The target is a GSKIP domain-containing protein from Gloeophyllaceae.

Target sequence: MSQPASFYRDELRRILNEQFFGVSSFIITGASAEDATASVKLLEGRDVTIILTARGYQVRPYCTSGSMYETIESLLRSISPMYASKYQEVLLSKLGQLSQH

Starting nanobody, numbered sequentially along the chain: QVQLVESGGGSAQPGGSLRLSCAVSGSLSNVLAYGWFRQAPGKQRELVARISSSGSLTNYADSVKGRFTISRDNGWNTVYLQSNSLKPEDSAVYYCNVLEDNPELDGNYPYWGQGTQVTVSS

The predicted pose of the binder on its target:
């Protein structure tokens, strides 16, 4: 085992904190040397479970897509229209800053 | 002990305005955002407006964009929602919210106020 149990937990915690503009809240619910899980309350009012492994991000329970996402942003955009709207606002703000030189 | 106390709710006519206030007291070490949510009968609580702790980012529900404005005072202990051009669809209980990064919960933690009723007559 090359990773301490805290590695995935710390990464998932850090990345979900960065998404505060587009989710309501989260709590880490499990961690191991191989994965971490979080319960995330979406802006739509429903809860989802997000799982981080070395392969990327997944969402459960009813993982109807079954998709593995490389980034939390792509996962959240796929399952949360409200997140996608807020993400676009943040992205446009960052692009405006770059154009100002 | 964190406490959130809402005020400024009440009745309004369509097209009217209300200013909601939320006084935040107690020790908060790492606030991510302040916000207003609302819940109408039979619906889930939904985001109305949110402002980052730095003030640099604001989010609004599409249904209130251009009509509502979230702000904070210079003391950073009171959060406001200026609610203009009110519609009957805005009738709900409005809740103040503070999102704290909380290492003890291994996540972030939402503090909620008790809510204030906003009623817009039809």
């Amino acid at each position: 085992m090359s990773q301490p149990a805290s590695f995935y937990r710390d990464e998932l915690r850090r990345i979900l904190n960065e998404q505060f503009f587009g989710v309501s809240s989260f709590i880490i619910t499990g961690a191991s040397a191989e994965d971490a899980t979080a319960s995330v309350k979406l802006l739509e009012g429903r809860d989802v479970t997000i799982i981080l492994t070395a392969r990327g991000y997944q969402v459960r329970p009813y993982c109807t897509s079954g998709s593995m996402y490389e980034t939390i942003e792509s996962l959240l955009r796929s399952i949360s229209p409200m997140y996608a709207s807020k993400y676009q606002e943040v992205l446009l703000s960052k692009l405006g800053q770059l154009s100002q030189h | 002990q964190v406490q959130l106390v809402e005020s400024g709710g009440g009745s309004a006519q369509p097209g009217g305005s209300l200013r909601l206030s939320c006084a935040v007291s107690g020790s908060l070490s790492n606030v991510l955002a302040y916000g207003w949510f609302r819940q109408a009968p039979g619906k889930q609580r939904e985001l109305v407006a949110r402002i980052s702790s730095s003030g640099s980012l604001t989010n609004y529900a599409d249904s209130v964009k251009g009509r509502f404005t979230i702000s904070r005072d210079n003391g950073w202990n009171t959060v406001y929602l200026q609610s203009n051009s009110l519609k009957p669809e805005d009738s709900a209980v409005y809740y103040c919210n503070v999102l704290e990064d909380n290492p003890e919960l291994d996540g972030n933690y939402p503090y909620w106020g008790q809510g204030t009723q906003v009623t817009v007559s039809s």

All structures and effects on binding below are computed estimates, not measurements.

The first design combines R50N and I51V in CDR2. Binder Arg50 hydrogen-bonds to the backbone of target Phe20 and Val23, while Ile51 makes no lasting contact. Relative to the starting nanobody, which remains the parent, the pair weakens the predicted interaction. The variant cannot be placed reliably, and losing the arginine's hydrogen bonds may matter in this background.

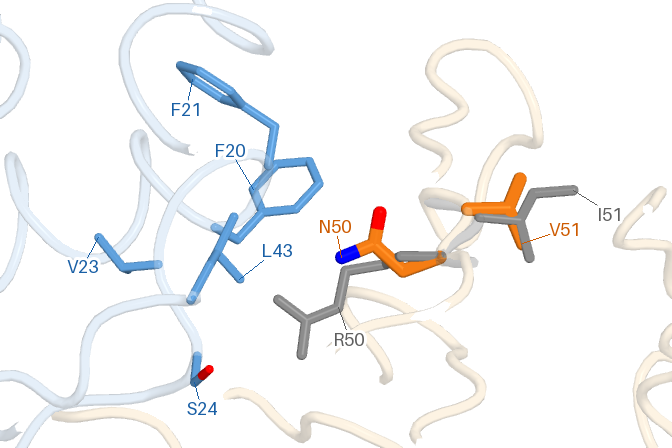
R50N and I51V overlaid on the parent's pose near target Phe20 and Val23, with old side chains gray, new ones orange and target residues blue. Dashes in these pictures mark polar contacts in a single prediction; some don't hold up in repeat predictions, and the text doesn't count them.

D101Y and P103V alter CDR3, where binder Asp101 forms a salt bridge with target Arg13 and a hydrogen bond with Asn17, and Pro103 grazes Arg13. The pair is predicted to reduce affinity and is dropped. Its pose is uncertain, but tyrosine cannot supply the charge that complements Arg13.

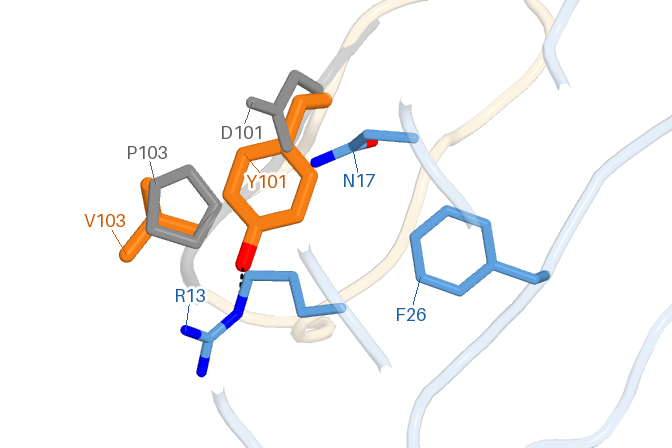
D101Y and P103V near target Arg13, Asn17 and Phe26.

R50L, N102E and G107E replace the arginine that bonds to the target backbone and two CDR3 residues whose own backbones hydrogen-bond to target Arg13. Predicted binding deteriorates, and the parent stands. No dependable pose emerges. Leucine has no side-chain donor, and the glutamates may disturb an already acidic loop.

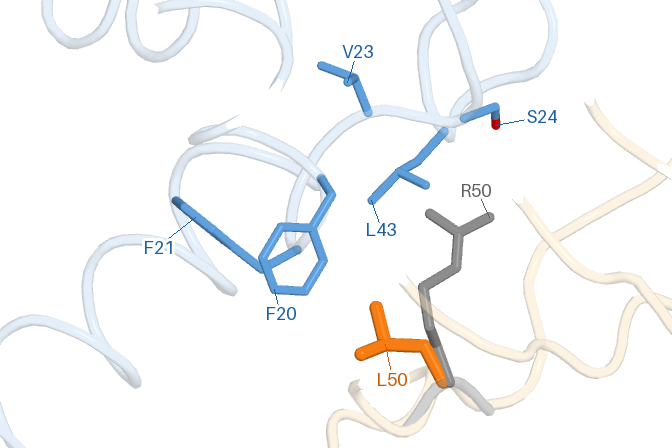
R50L overlaid on the parent's pose near target Phe20, Phe21 and Val23.

The next design carries S56D, P103E and N108F. Binder Ser56 has no stable contact and Pro103 only brushes target Arg13, whereas Asn108 lies against target Ser25 and Phe26 and hydrogen-bonds to the Phe26 backbone. In the model, the variant binds less favorably than the parent and is discarded. Its placement is unresolved, although phenylalanine may be too bulky beside the target strand.

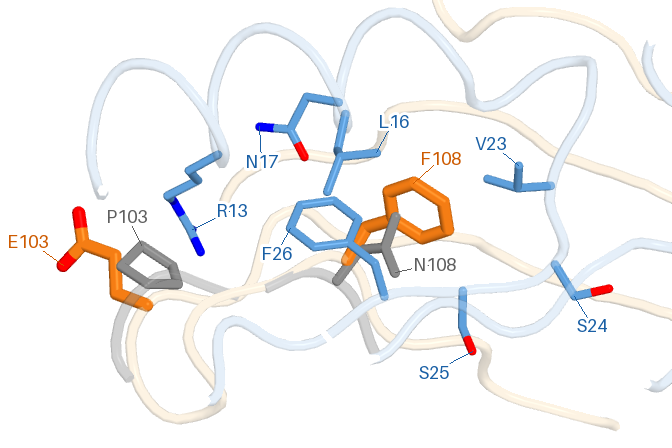
N108F and P103E near target Arg13, Asn17, Ser25 and Phe26.

S52Q lengthens a CDR2 residue resting against target Phe20, while P103V replaces the proline at the edge of target Arg13. Together they weaken the predicted interaction and are not kept. With no trustworthy pose, crowding at Phe20 and loss of proline's loop constraint are both possible causes.

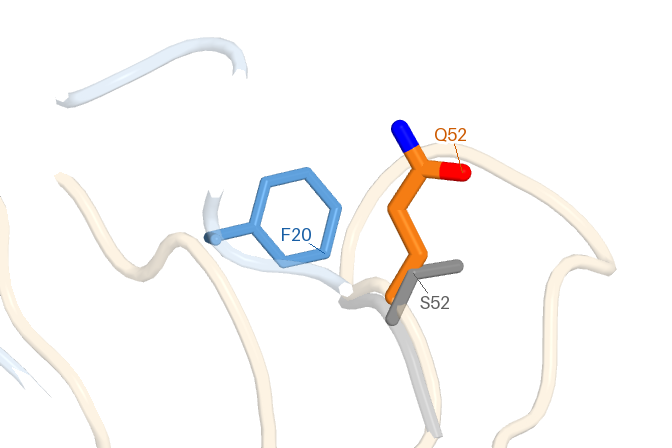
S52Q beside target Phe20.

D101S and N102Y change neighboring CDR3 residues that hold target Arg13, through a salt bridge and a backbone hydrogen bond respectively. The pair is predicted to be strongly affinity-reducing and is rejected. The complex is poorly defined, but serine's lack of charge is a plausible contributor.

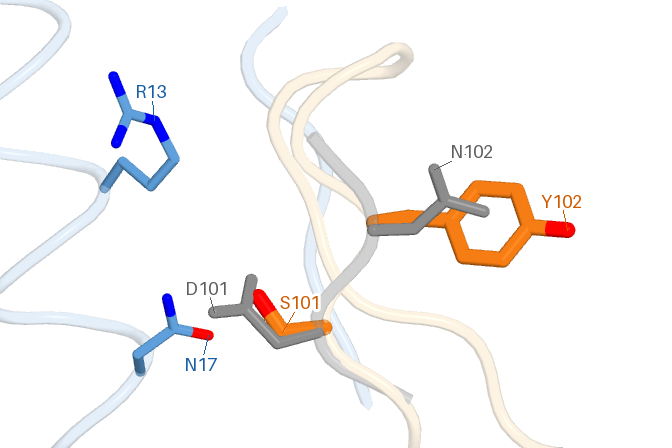
D101S and N102Y near target Arg13 and Asn17.

S52L, D101E and N108T alter the binder's contacts with target Phe20, Arg13 and Asn17, and the Ser25–Phe26 strand segment, respectively. Predicted binding deteriorates sharply, leaving the parent in place. No reliable pose is obtained. Glutamate preserves the charge, so either its extra length or the accompanying mutations may be poorly tolerated.

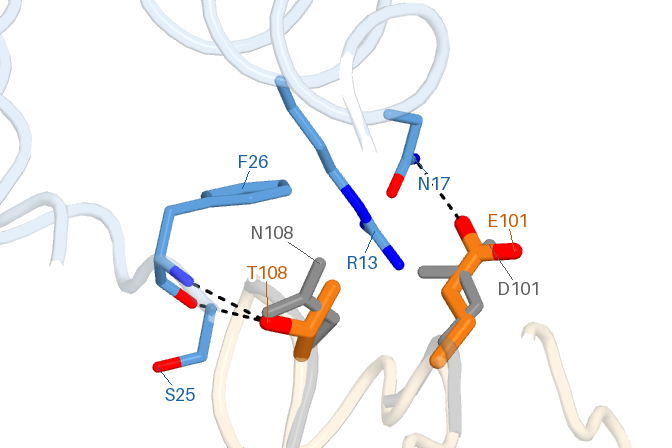
N108T and D101E near target Arg13, Asn17, Ser25 and Phe26.

L32I changes a CDR1 residue touching target Phe20, and N108L replaces the asparagine bonded to target Phe26. The modelled variant binds about as favorably as the parent, which is retained. Binder Ile32 still meets Phe20, while Leu108 contacts Phe20 and Phe26 and keeps the backbone pairing with Phe26. The second bond to Phe26 disappears, as does the bond from binder Gly107 to target Arg13. New hydrophobic contact may offset these polar losses.

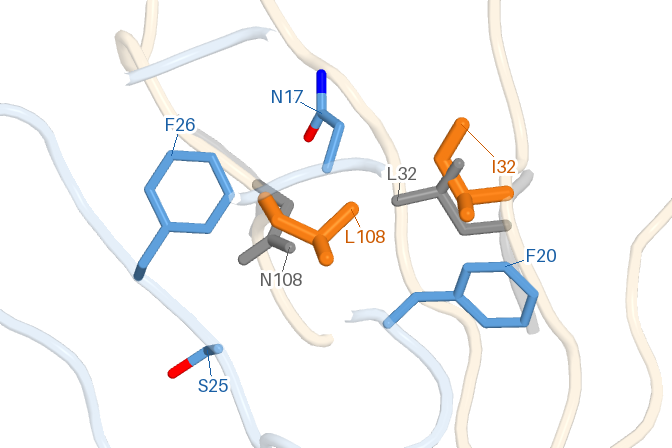
N108L and L32I near target Asn17, Phe20, Ser25 and Phe26.

The following design combines N30S, L32I and P110N. Binder Asn30 has no persistent contact, Leu32 touches target Phe20, and Pro110 rests against target Ser25. The mutations strengthen the predicted interaction, and this design becomes the parent. Binder Ser30 stays free, Ile32 contacts both Asn17 and Phe20, and Asn110 hydrogen-bonds to the backbone and side chain of target Ser24. Binder Asn108 gains a bond to Asn17, while Gly107 loses its bond to Arg13. Asparagine at 110 plausibly suits the polar strand better than proline, which cannot donate hydrogen bonds, although its contribution is not isolated.

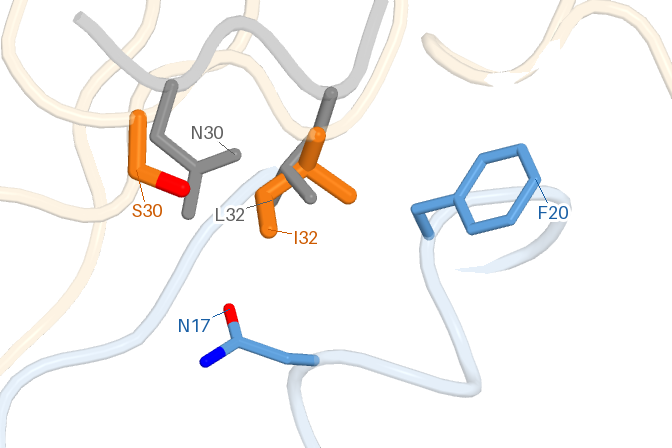
L32I and N30S, with target Asn17 and Phe20.

I32K replaces the isoleucine against target Asn17 and Phe20, and S56D changes a serine that skims target Gln97. The pair is predicted to lower affinity and is dropped. Both new residues keep the same partners, so the contacts do not explain the loss. A charged lysine may be less suitable beside the aromatic ring.

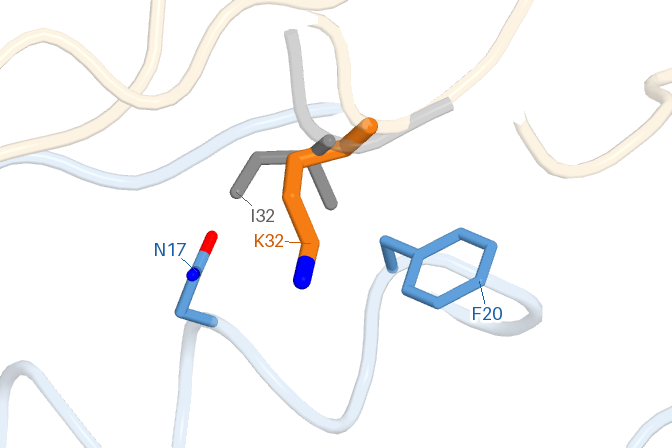
I32K beside target Asn17 and Phe20.

L99V, N108S and N110D all lie in CDR3. Binder Leu99 contacts target Phe20, Asn108 bonds to Asn17 and Phe26, and Asn110 bonds to Ser24. Predicted binding deteriorates markedly, and the parent is kept. The pose is uncertain. The shorter valine and serine may fall short of their partners, and aspartate lacks asparagine's donor group.

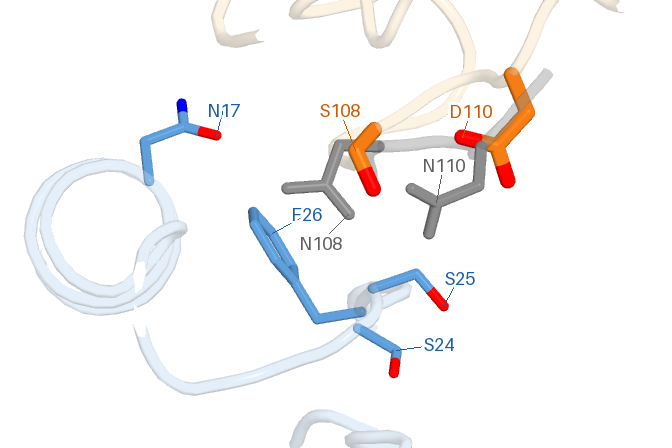
N108S and N110D near target Asn17, Ser24, Ser25 and Phe26.

I51V and N59D alter CDR2. Binder Ile51 makes no steady contact, while in this parent Asn59 touches target Phe21 and hydrogen-bonds to its backbone. The modelled variant binds more favorably and becomes the parent. Binder Val51 remains out of contact, but Asp59 forms a salt bridge with target Lys86, despite the like charge of target Glu89 nearby. Binder Asp101 adds packing against Asn17, and Gly107 regains its bond to Arg13. The new charge pair is the likeliest source of the gain.

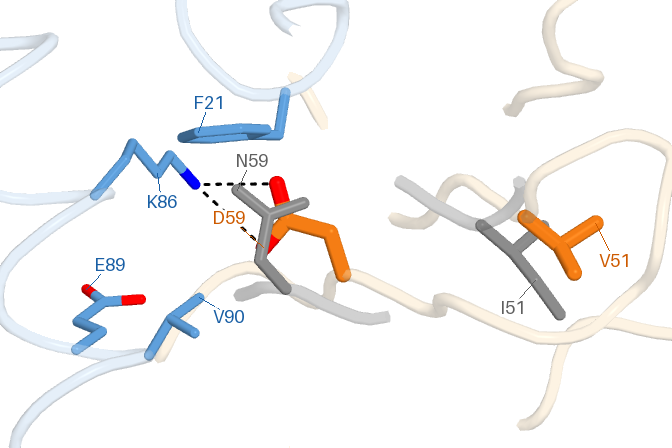
N59D and I51V, with target Phe21, Lys86, Glu89 and Val90.

S52H, D101N and N108H replace the serine against target Phe20, the aspartate paired with Arg13, and the asparagine bridging Asn17 and Phe26. They make the predicted interaction much weaker and are discarded. The variant has no well-defined placement. Asparagine keeps aspartate's shape without its charge, and the histidines may crowd their sites.

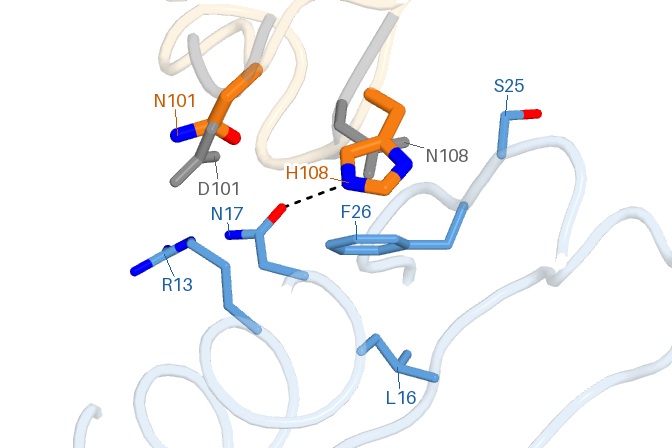
N108H and D101N near target Arg13, Asn17, Ser25 and Phe26.

L57F enlarges a CDR2 residue lying against target Phe20 and Phe21, and D101T replaces the partner of target Arg13 and Asn17. The pair is predicted to reduce affinity greatly and is rejected. Binder Phe57 adds contact with target Val90, but Thr101 loses the salt bridge and only grazes Asn17. Hydrogen bonds from binder Asn102 and Gly107 to Arg13, and from Arg50 to Phe20, also vanish. This suggests that Asp101 helps organize the loop around Arg13.

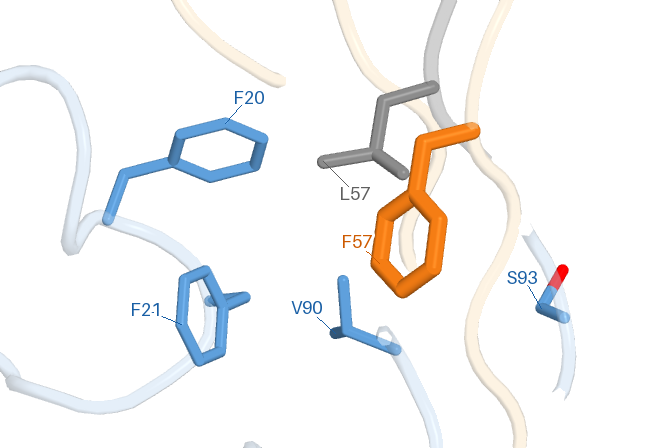
L57F near target Phe20, Phe21, Val90 and Ser93.

S30N restores the original residue at a noncontacting CDR1 position, while R50N shortens the arginine that touches target Phe20 and bonds to its backbone. Predicted binding improves, and this design becomes the parent. Binder Asn30 makes no lasting contact and Asn50 only brushes target Phe20 and Phe21, so the contacts do not explain the gain. R50N and I51V, unfavorable in the starting nanobody, are now both present, suggesting that their effect depends on the surrounding sequence.

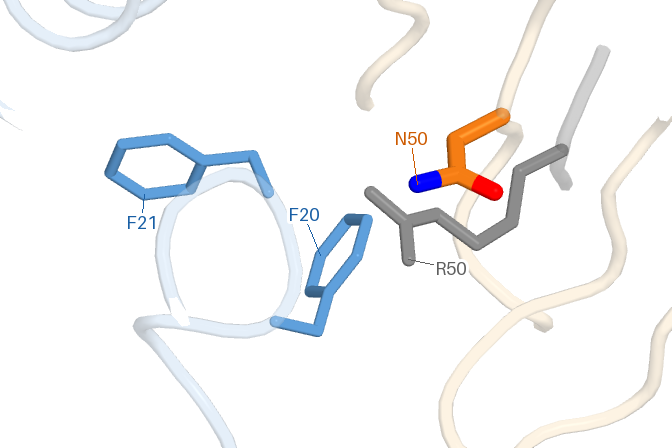
R50N near target Phe20 and Phe21.

The next design carries I32G, D59Y and L105E. Binder Ile32 contacts target Asn17 and Phe20, Asp59 pairs with Lys86, and the Leu105 backbone bonds to Arg13. In the model, the variant binds far less favorably and is dropped. Its pose is unreliable, but removing both a hydrophobic contact and a salt bridge could account for the loss.

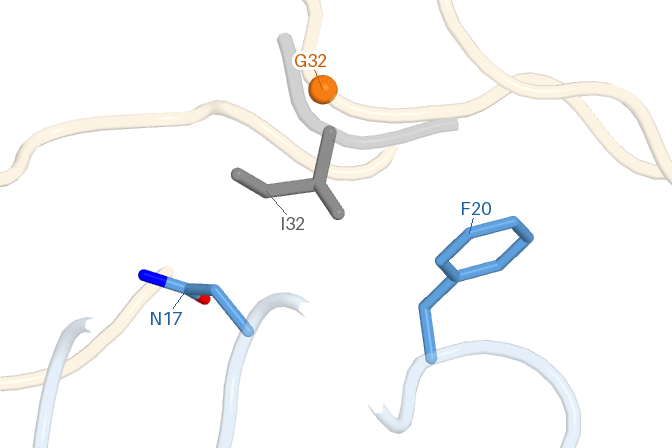
I32G overlaid on the parent's pose beside target Asn17 and Phe20.

L99V and L105I introduce β-branched residues into CDR3, where binder Leu99 touches target Phe20 and the Leu105 backbone bonds to Arg13. The pair greatly weakens the predicted interaction and is not kept. Val99 loses contact, and Ile105 gives up the bond and merely skims target Ile27. Binder Asp106 gains contacts with target Arg9 and Ile28 and a salt bridge with Arg13, but Asn102 and Asn108 lose their bonds to Arg13 and Asn17. The loop probably settles into a less favorable arrangement.

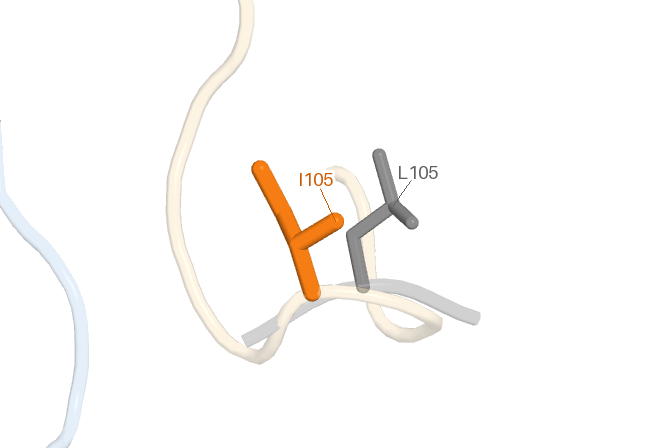
L105I, with no target residue close enough to be drawn.

The best design carries L32I, R50N, I51V, N59D and P110N. It is predicted to bind far better than the starting nanobody, with a confidently modelled interface.

Final sequence: QVQLVESGGGSAQPGGSLRLSCAVSGSLSNVIAYGWFRQAPGKQRELVANVSSSGSLTDYADSVKGRFTISRDNGWNTVYLQSNSLKPEDSAVYYCNVLEDNPELDGNYNYWGQGTQVTVSS

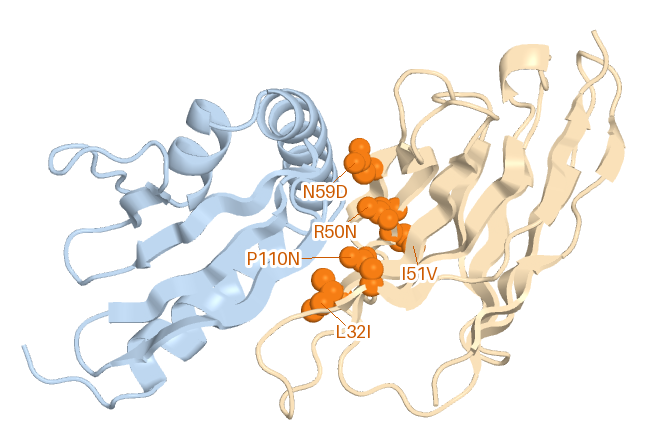
The final complex, with the target pale blue, the binder pale orange and side chains differing from the start as orange spheres.

The predictions favor a binder that surrounds target Phe20 with aliphatic or small side chains, here Ile32, Ala33, Ser52, Leu57 and Leu99. They favor aspartate at binder position 101 against target Arg13 and Asn17, supported by backbone bonds from Asn102 and Leu105. Along the target strand, binder Asp106 and Asn108 pair with the backbones of Ile28 and Phe26, and Asn110 bonds to Ser24. Asparagine suits 108 and 110, although leucine appears tolerated at 108. On the helix bearing target Lys86 and Glu89, complementary charges at binder Asp59 and Lys65 are favored. Although every mutation was tested in combination, the predictions argue against replacing Asp101 or Pro103, enlarging Ser52, shortening Leu99, or placing lysine or glycine at position 32.